# Fitting a minibinder to a MOSC domain-containing protein

This site on a MOSC domain-containing protein from Gloeobacterales mixes flexible, positively charged lysines and arginines with nonpolar side chains and exposed backbone. A binder has to cover the greasy parts while compensating the polar groups for the water they lose. All structures and outcomes here are computed, from predicted complexes assessed at their interface, rather than measured.

Target sequence: MDTPHTGTRFITTTEFEAALPELLTSPQTEGVLEMIVVRPKKNERRVVQEIYLACETGMEGDRWLKSDPVPKPAAQISLMNSRVLEFIAIERHRMALAGDNLIVDFDLSENNLLPGQILVIGEVLLEVTSEPHRGCRKFNERFGKDALKFINHPWRSALHLRGIYARVVKPGIVRVTDKIRKADTAPSM

Starting 67-residue minibinder: NFLDNLSDEEKEAFIRFMEKTLIYLKEQGVDPAILEFLYNFQLAIVLYFDSDDDDDFNFIEFLFSSN

Co-folded model of the target and the binder:
């Protein structure tokens, strides 16, 4: 059951507005993979220190492969900024509730990343997709309406506060503390 | 229901149209209270299209519920 905890404190709009300038200071050239979350089943999260990413099947053990009616390639891997997520969650153990696979201290905004950009994490290559990533009903339940309204707001859509999606274009293992950076061009096929 | 018959691509186009409309109206100096209502309306559409917990979403209840 993924209902919000009664009495859980949620971030207010005022708090988010005050924090935003600092949250936007993540690196644009070399960041860090800080948390990895596998989603084995609906409403289940597993925090791991390393995981295999495959081109055809995505993150090993993740429910993306079992998506109904079929897996959407553009939504294979989700990334969210670690500073934003830690702020919204308040408590570290609640960070995995967002459901994003790769929690990175890296600037995910349109000023840094556009669809088609290749990201390097260890030996893995990811391609940023144009799949929209917005807060949903479950995000509202887990982190509150103020956070949902803040991250989904059109005035801030280019910041990608909810995150981005990518697909695996070179398989391999990623580990917490791996660096994340941009590559020059997409690999051929 | 018009909204129920949209493809995923059409749903995204509709959401982006509403976002662009909000930006345009802000640039035209529309009253912030009207912008806030229109944003809440757009957000309710976004949540309506996110039917992971399908069938239980009440668009009208969301739009008019207190925060």
């Amino acid at each position: 059951m993924d209902t919000p905890h009664t009495g859980t404190r949620f971030i207010t709009t005022t708090e988010f507005e005050a924090a935003l300038p600092e949250l936007l200071t993540s690196p644009q050239t070399e960041g860090v993979l800080e948390m990895i979350v596998v989603r084995p089943k609906k409403n289940e999260r597993r925090v791991v220190q390393e995981i295999y990413l495959a081109c055809e099947t995505g993150m090993e053990g993740d429910r993306w492969l079992k998506s109904d009616p079929v897996p959407k390639p553009a939504a294979q891997i989700s990334l969210m900024n670690s500073r934003v997520l830690e702020f919204i969650a308040i408590e570290r153990h609640r960070m995995a509730l967002a459901g994003d696979n790769l929690i990175v201290d890296f600037d995910l905004s349109e000023n840094n990343l556009l669809p088609g950009q290749i990201l390097v994490i260890g030996e893995v290559l990811l391609e940023v997709t144009s799949e929209p990533h917005r807060g949903c009903r479950k995000f509202n339940e887990r982190f509150g309406k103020d956070a949902l309204k803040f991250i989904n707001h059109p005035w801030r859509s280019a910041l990608h506060l909810r995150g981005i999606y990518a697909r695996v274009v070179k398989p391999g293992i990623v580990r917490v503390t791996d660096k994340i950076r941009k590559a020059d061009t997409a690999p051929s096929m | 229901n018009f909204l129920d018959n949209l493809s995923d691509e059409e749903k995204e186009a509709f959401i982006r149209f509403m976002e662009k409309t909000l930006i345009y109206l802000k640039e035209q100096g529309v009253d912030p209270a009207i912008l806030e209502f229109l944003y809440n309306f757009q957000l309710a559409i976004v949540l309506y299209f996110d039917s992971d917990d399908d069938d239980d979403f009440n668009f009208i209840e969301f739009l008019f519920s207190s925060n």

Each variant is made from, and compared with, the best design so far. Residues numbered above 67 are the target's, and the rest are the binder's unless marked otherwise.

## Proline in place of Asp8, glutamate in place of Arg16

Predicted stability is essentially unchanged, and the starting design stays. Position 8 makes no lasting contact either way. In helix 1, Glu16 removes a positive charge from beside target Arg134 but only grazes that residue and Pro132, perhaps too lightly to matter.

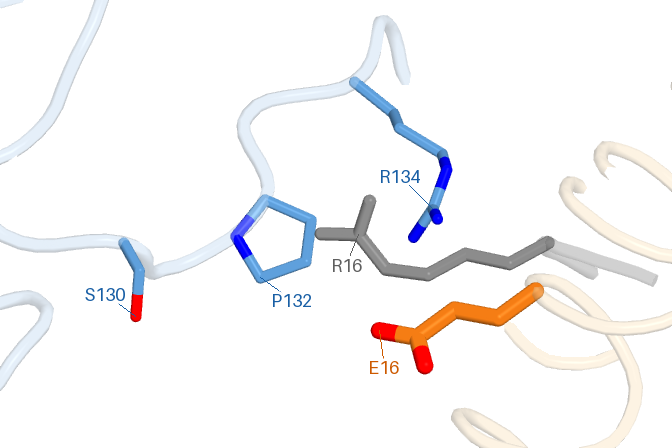
Glutamate (orange) in place of Arg16 (gray), with target Ser130, Pro132 and Arg134 (blue). Throughout, dashed lines are the polar contacts of just the one model drawn; a bond that most other predictions lack is treated as absent in the text.

## Isoleucine in place of Leu38, valine in place of Asp53

This pair is predicted to stabilize the complex and is carried forward. Loop residue Asp53 forms a salt bridge with target Lys42 but lies near the negative Glu141. Neither new side chain contacts the target steadily, so relief of that repulsion may contribute. Elsewhere, Leu22 and Ile23 gain packing against target Pro154.

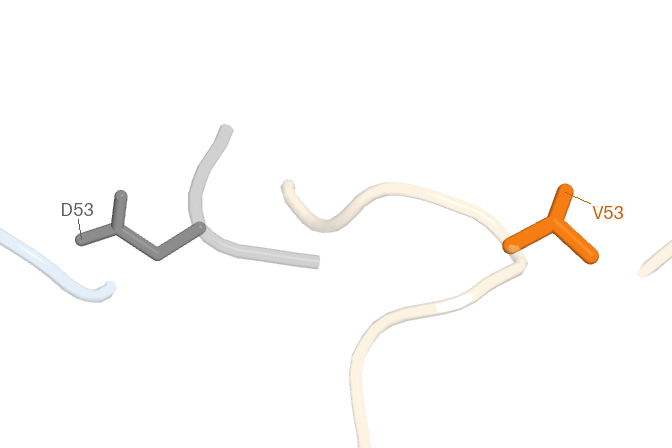
Valine in place of Asp53, with the old binder overlaid on the new pose.

## Methionine in place of Ile15 and Asn67, arginine in place of Glu19, proline in place of Leu47

The variant is predicted to destabilize the complex greatly and is dropped. It cannot be placed reliably on the target, so only the old contacts offer clues. Arginine reverses a charge that pairs with target Arg134. Proline may distort helix 2 where Leu47 rests against Cys136, Arg137 and Leu148.

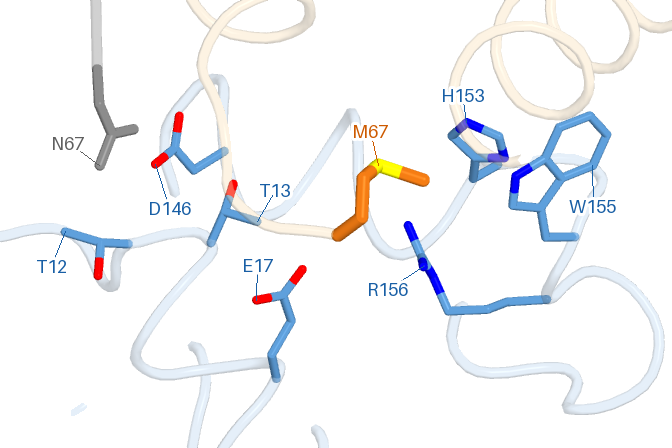
Methionine in place of Asn67, overlaid on the earlier pose near target Thr12 and Asp146.

## Tyrosine in place of Leu22, aspartate in place of Asn40, proline in place of Asp56, tryptophan in place of Phe62

Together these mutations are predicted to stabilize the complex, and all are kept. Tyr22 trades contact with target Trp155 for packing and a hydrogen bond with His153. Asp40 turns a hydrogen bond to Lys149 into a salt bridge, and the Pro56 backbone bonds to Arg137. In helix 3, Trp62 stays against Lys145 and adds a hydrogen bond to Asn140, something a phenylalanine ring cannot offer. Any of these could contribute.

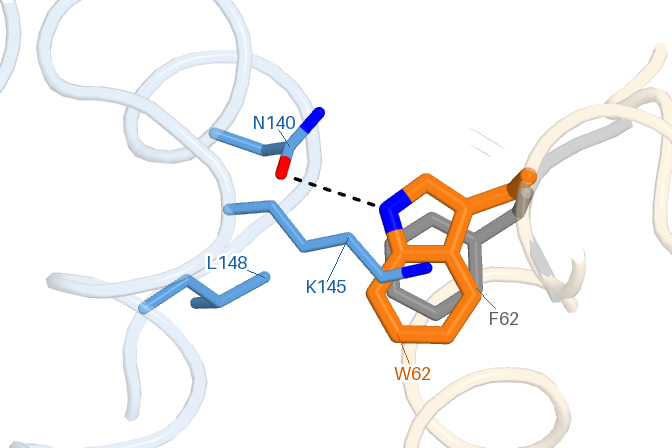
Tryptophan in place of Phe62, with target Asn140, Lys145 and Leu148.

## Valine in place of Leu43, glutamate in place of Asp55

Predicted to stabilize the complex, this variant becomes the best design so far. In helix 2, the smaller Val43 still touches target Leu148 but releases Lys149 and Asn152. Glu55 loses the salt bridge to Arg137 and approaches the like-charged Glu141. These changes do not explain the gain, though the loop may settle better: Asp50, Asp52 and Val53 all gain contacts.

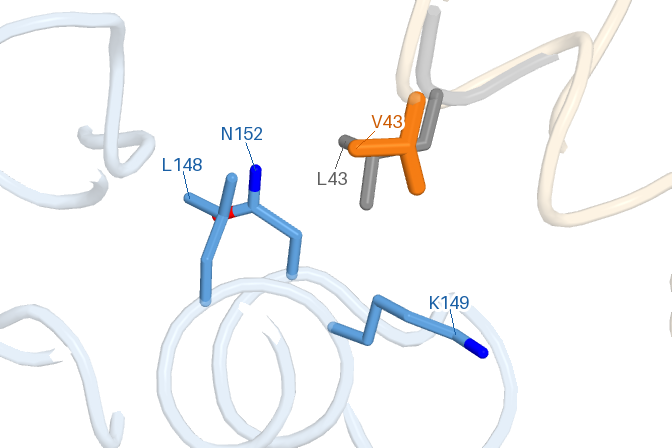
Valine in place of Leu43, with target Leu148, Lys149 and Asn152.

## Phenylalanine in place of Tyr39, leucine in place of Pro56

A large destabilization is predicted, and neither mutation is kept. Phe39 still packs from helix 2 but lacks the hydroxyl that bonds to the target backbone at Lys149, Asn152 and His153. That loss is a plausible cause, although the loop carrying Leu56 also sheds contacts with target Lys42 and Arg137.

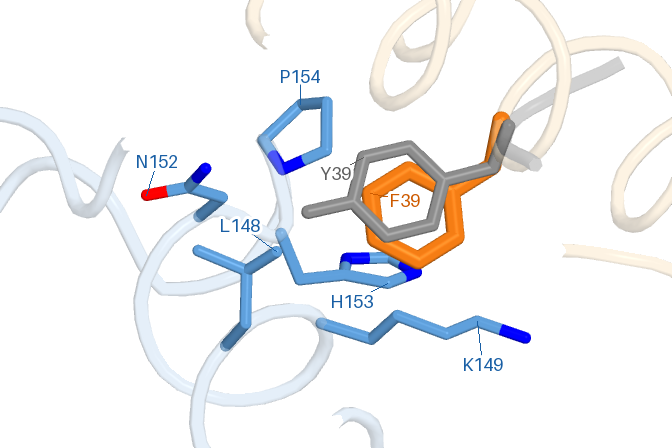
Phenylalanine in place of Tyr39, with target Lys149, Asn152, His153 and Pro154.

## Glutamine in place of Asp40, arginine in place of Tyr48

These helix 2 mutations are predicted to destabilize the complex and are discarded. Gln40 hydrogen-bonds to target Lys145 and Lys149 but gives up the salt bridge, while Arg48 loses a backbone bond to Arg137. Both make the binder less negative, which probably suits this basic surface poorly.

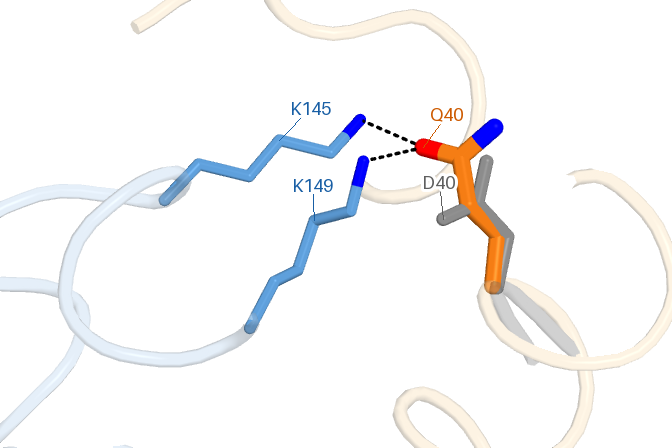
Glutamine in place of Asp40, with target Lys145 and Lys149.

## Tryptophan in place of Ile15, aspartate in place of Trp62, tyrosine in place of Leu63, glutamine in place of Ser65

This set is predicted to destabilize the complex sharply and is dropped. Trp15 reaches past target Arg134 to Asn152, and Tyr63 holds Lys145, but Asp62 and Gln65 disengage. The binder shifts, taking Ile23 off Pro154 and Trp155. Added bulk at 15 or the missing ring at 62 could be responsible.

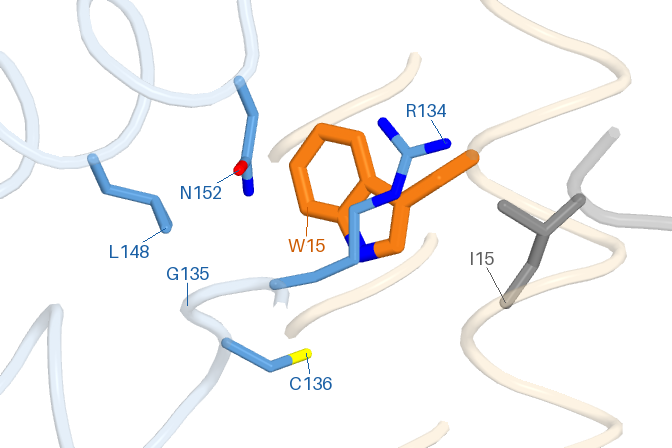
Tryptophan in place of Ile15, with target Arg134 and Asn152.

## Phenylalanine in place of Leu6, glutamate in place of Asp52

The prediction hardly moves, so neither loop mutation is adopted. Position 6 remains out of steady contact. The longer Glu52 keeps its backbone bond to target Lys42 and adds a salt bridge to target Arg63, whose benefit may be offset by lost hydration and flexibility.

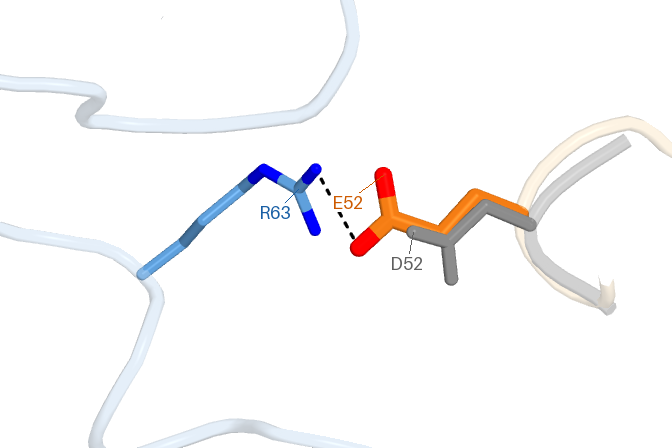
Glutamate in place of Asp52, with target Arg63.

## Serine in place of Trp62, aspartate in place of Leu63

The pair is predicted to destabilize the complex severely and is rejected. Both positions let go of target Lys145, and position 62 also loses Asn140 and Lys149. The binder moves, and Leu47 leaves Cys136. Large hydrophobic residues in helix 3 may therefore help seat the wider interface.

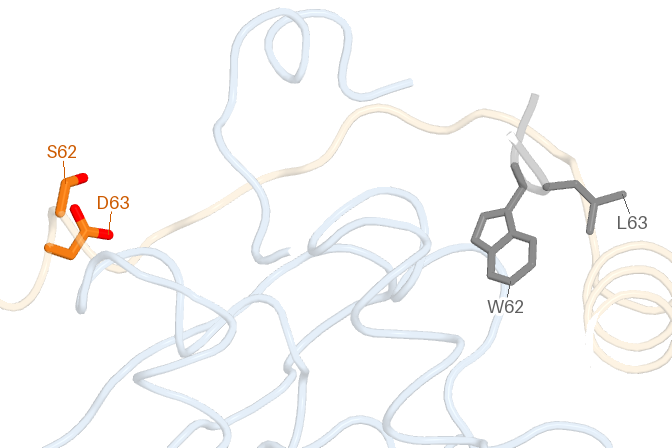
Serine in place of Trp62 and aspartate in place of Leu63, with the old binder overlaid on the new pose.

## Aspartate in place of Glu19 and Leu47, valine in place of Ile23, isoleucine in place of Lys26

Strong destabilization is predicted, and the variant is set aside with no dependable binding geometry. Asp47 would bring a charge to the nonpolar contact with target Cys136 and Leu148, a likely penalty. The other mutations alter the helix 1 face that covers Pro154 and Trp155.

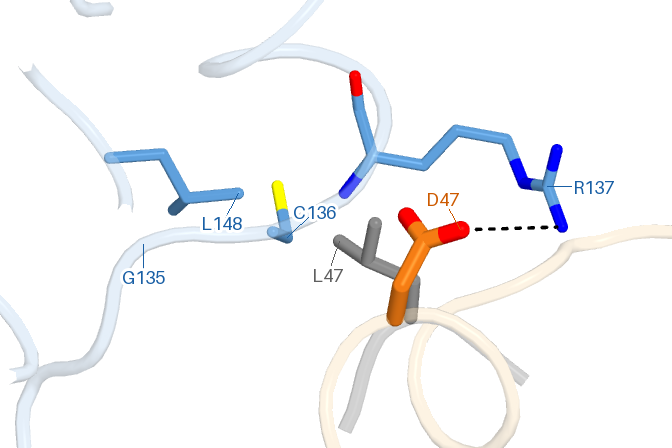
Aspartate in place of Leu47, with target Cys136, Arg137 and Leu148.

## Arginine in place of Ile23, serine in place of Asn67

These mutations are predicted to destabilize the complex greatly and are not kept. Arg23 gains hydrogen bonds to target Pro154 and Ser157 but no longer covers Trp155. At the binder's tail, Ser67 bonds only to Asp146, whereas asparagine reaches the backbone of target Ile11, Lys145 and Asp146. Either loss may outweigh the new bonds.

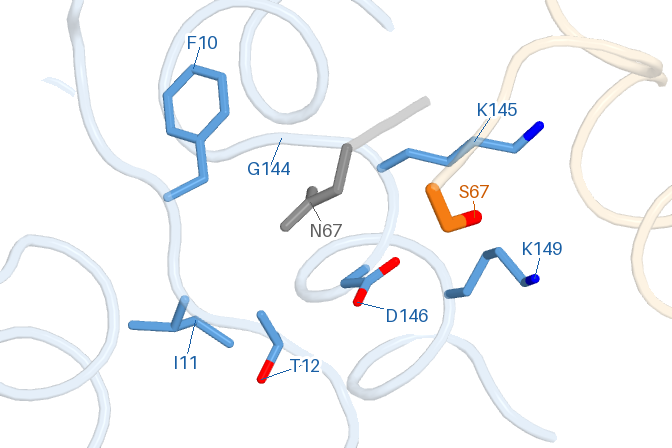
Serine in place of Asn67, with target Ile11, Lys145 and Asp146.

## Aspartate in place of Arg16, tyrosine in place of Asp40, leucine in place of Val46, glutamine in place of Phe57

The combination is predicted to be strongly destabilizing and is dropped. Its placement is uncertain, leaving the cause open. Tyr40 removes a charge partner for target Lys149, Gln57 removes a ring from Arg137, and Leu46 may crowd a spot that valine only brushes.

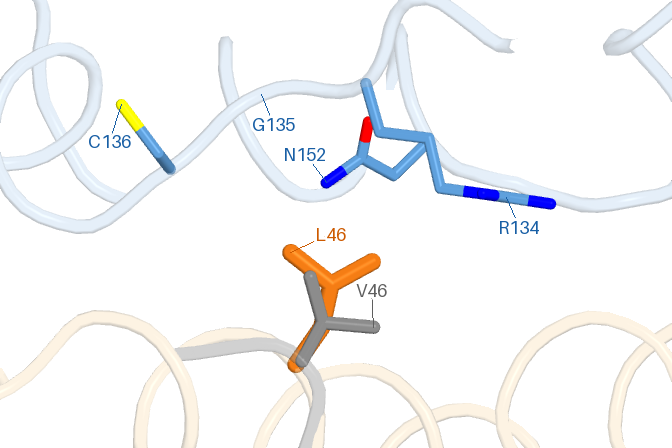
Leucine in place of Val46, with target Arg134, Gly135, Cys136 and Asn152.

## Methionine in place of Glu36, lysine in place of Leu47

This helix 2 pair is predicted to destabilize the complex severely and is discarded. No reliable arrangement emerges. Methionine cannot keep the salt bridge to target Lys149, and lysine would put a positive charge into a hydrophobic contact beside Arg137.

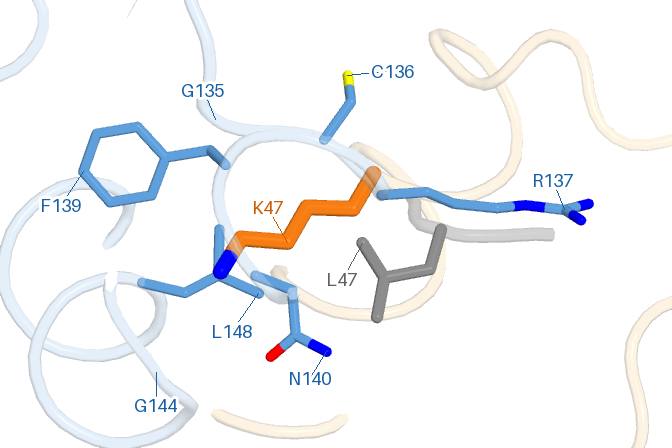
Lysine in place of Leu47, overlaid on the earlier pose near target Cys136, Arg137 and Leu148.

## Methionine in place of Ile15, aspartate in place of Glu19

Predicted stability stays about level, and the best design so far stands. Met15 lies against target Arg134 as isoleucine does. The shorter Asp19 still touches Pro154 but loses its salt bridge to Arg134, which seems dispensable here, perhaps because Glu12 also pairs with that arginine.

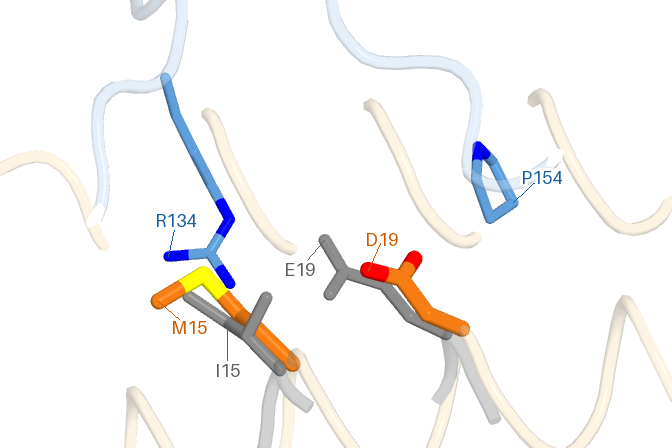
Aspartate in place of Glu19 and methionine in place of Ile15, with target Arg134 and Pro154.

## Arginine in place of Glu27, leucine in place of Asn67

The variant is predicted to destabilize the complex and is not retained. Arg27 in helix 1 leans more fully on target Trp155, but the nonpolar Leu67 loses asparagine's hydrogen bonds. Trp62 and Leu63 also lose bonds to Asn140 and Lys145, respectively, suggesting that the tail steadies helix 3.

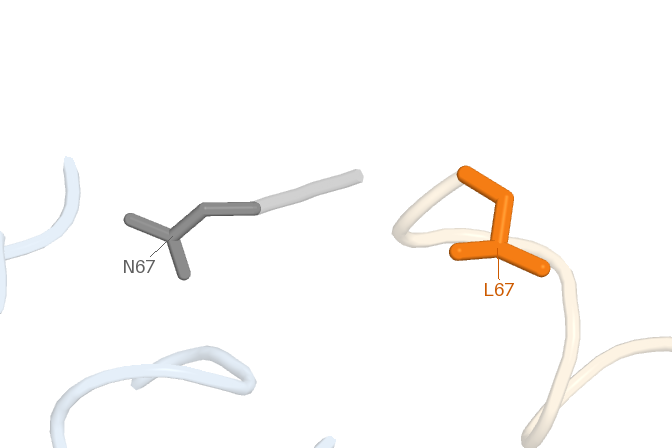
Leucine in place of Asn67, with the old binder overlaid on the new pose.

## The final design and what the target favors

The best design overall carries Tyr22, Ile38, Asp40, Val43, Val53, Glu55, Pro56 and Trp62. Its complex is predicted to be far more stable than the starting one, with a confidently modelled interface.

Final sequence: NFLDNLSDEEKEAFIRFMEKTYIYLKEQGVDPAILEFIYDFQVAIVLYFDSDVDEPFNFIEWLFSSN

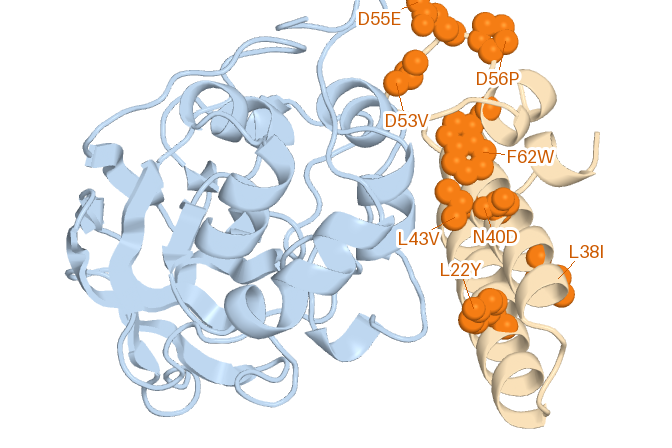
The final complex, with the target pale blue, the binder pale orange and mutated side chains as orange spheres.

Every variant combines mutations, so preferences at single positions are inferences. The predictions favor hydrophobic side chains at 47, against target Cys136, Arg137 and Leu148, and at 23, against Pro154 and Trp155, while valine suffices at 43. They favor aromatic residues that also hydrogen-bond: Tyr22 to target His153, Tyr39 to the nearby backbone, and Trp62 to Asn140. Acids at 36 and 40 complement target Lys149, and the Asn67 amide ties the tail to the target's backbone.

The predictions disfavor variants with charge or proline at 47, arginine at 23, small polar residues at 62 and 63, or no hydroxyl at 39. Salt bridges are not equally useful: those from 19, 53 and 55 disappear without a net penalty, and one added at 52 brings no clear gain. Close packing reinforced by hydrogen bonds appears to matter more than pairing every charge.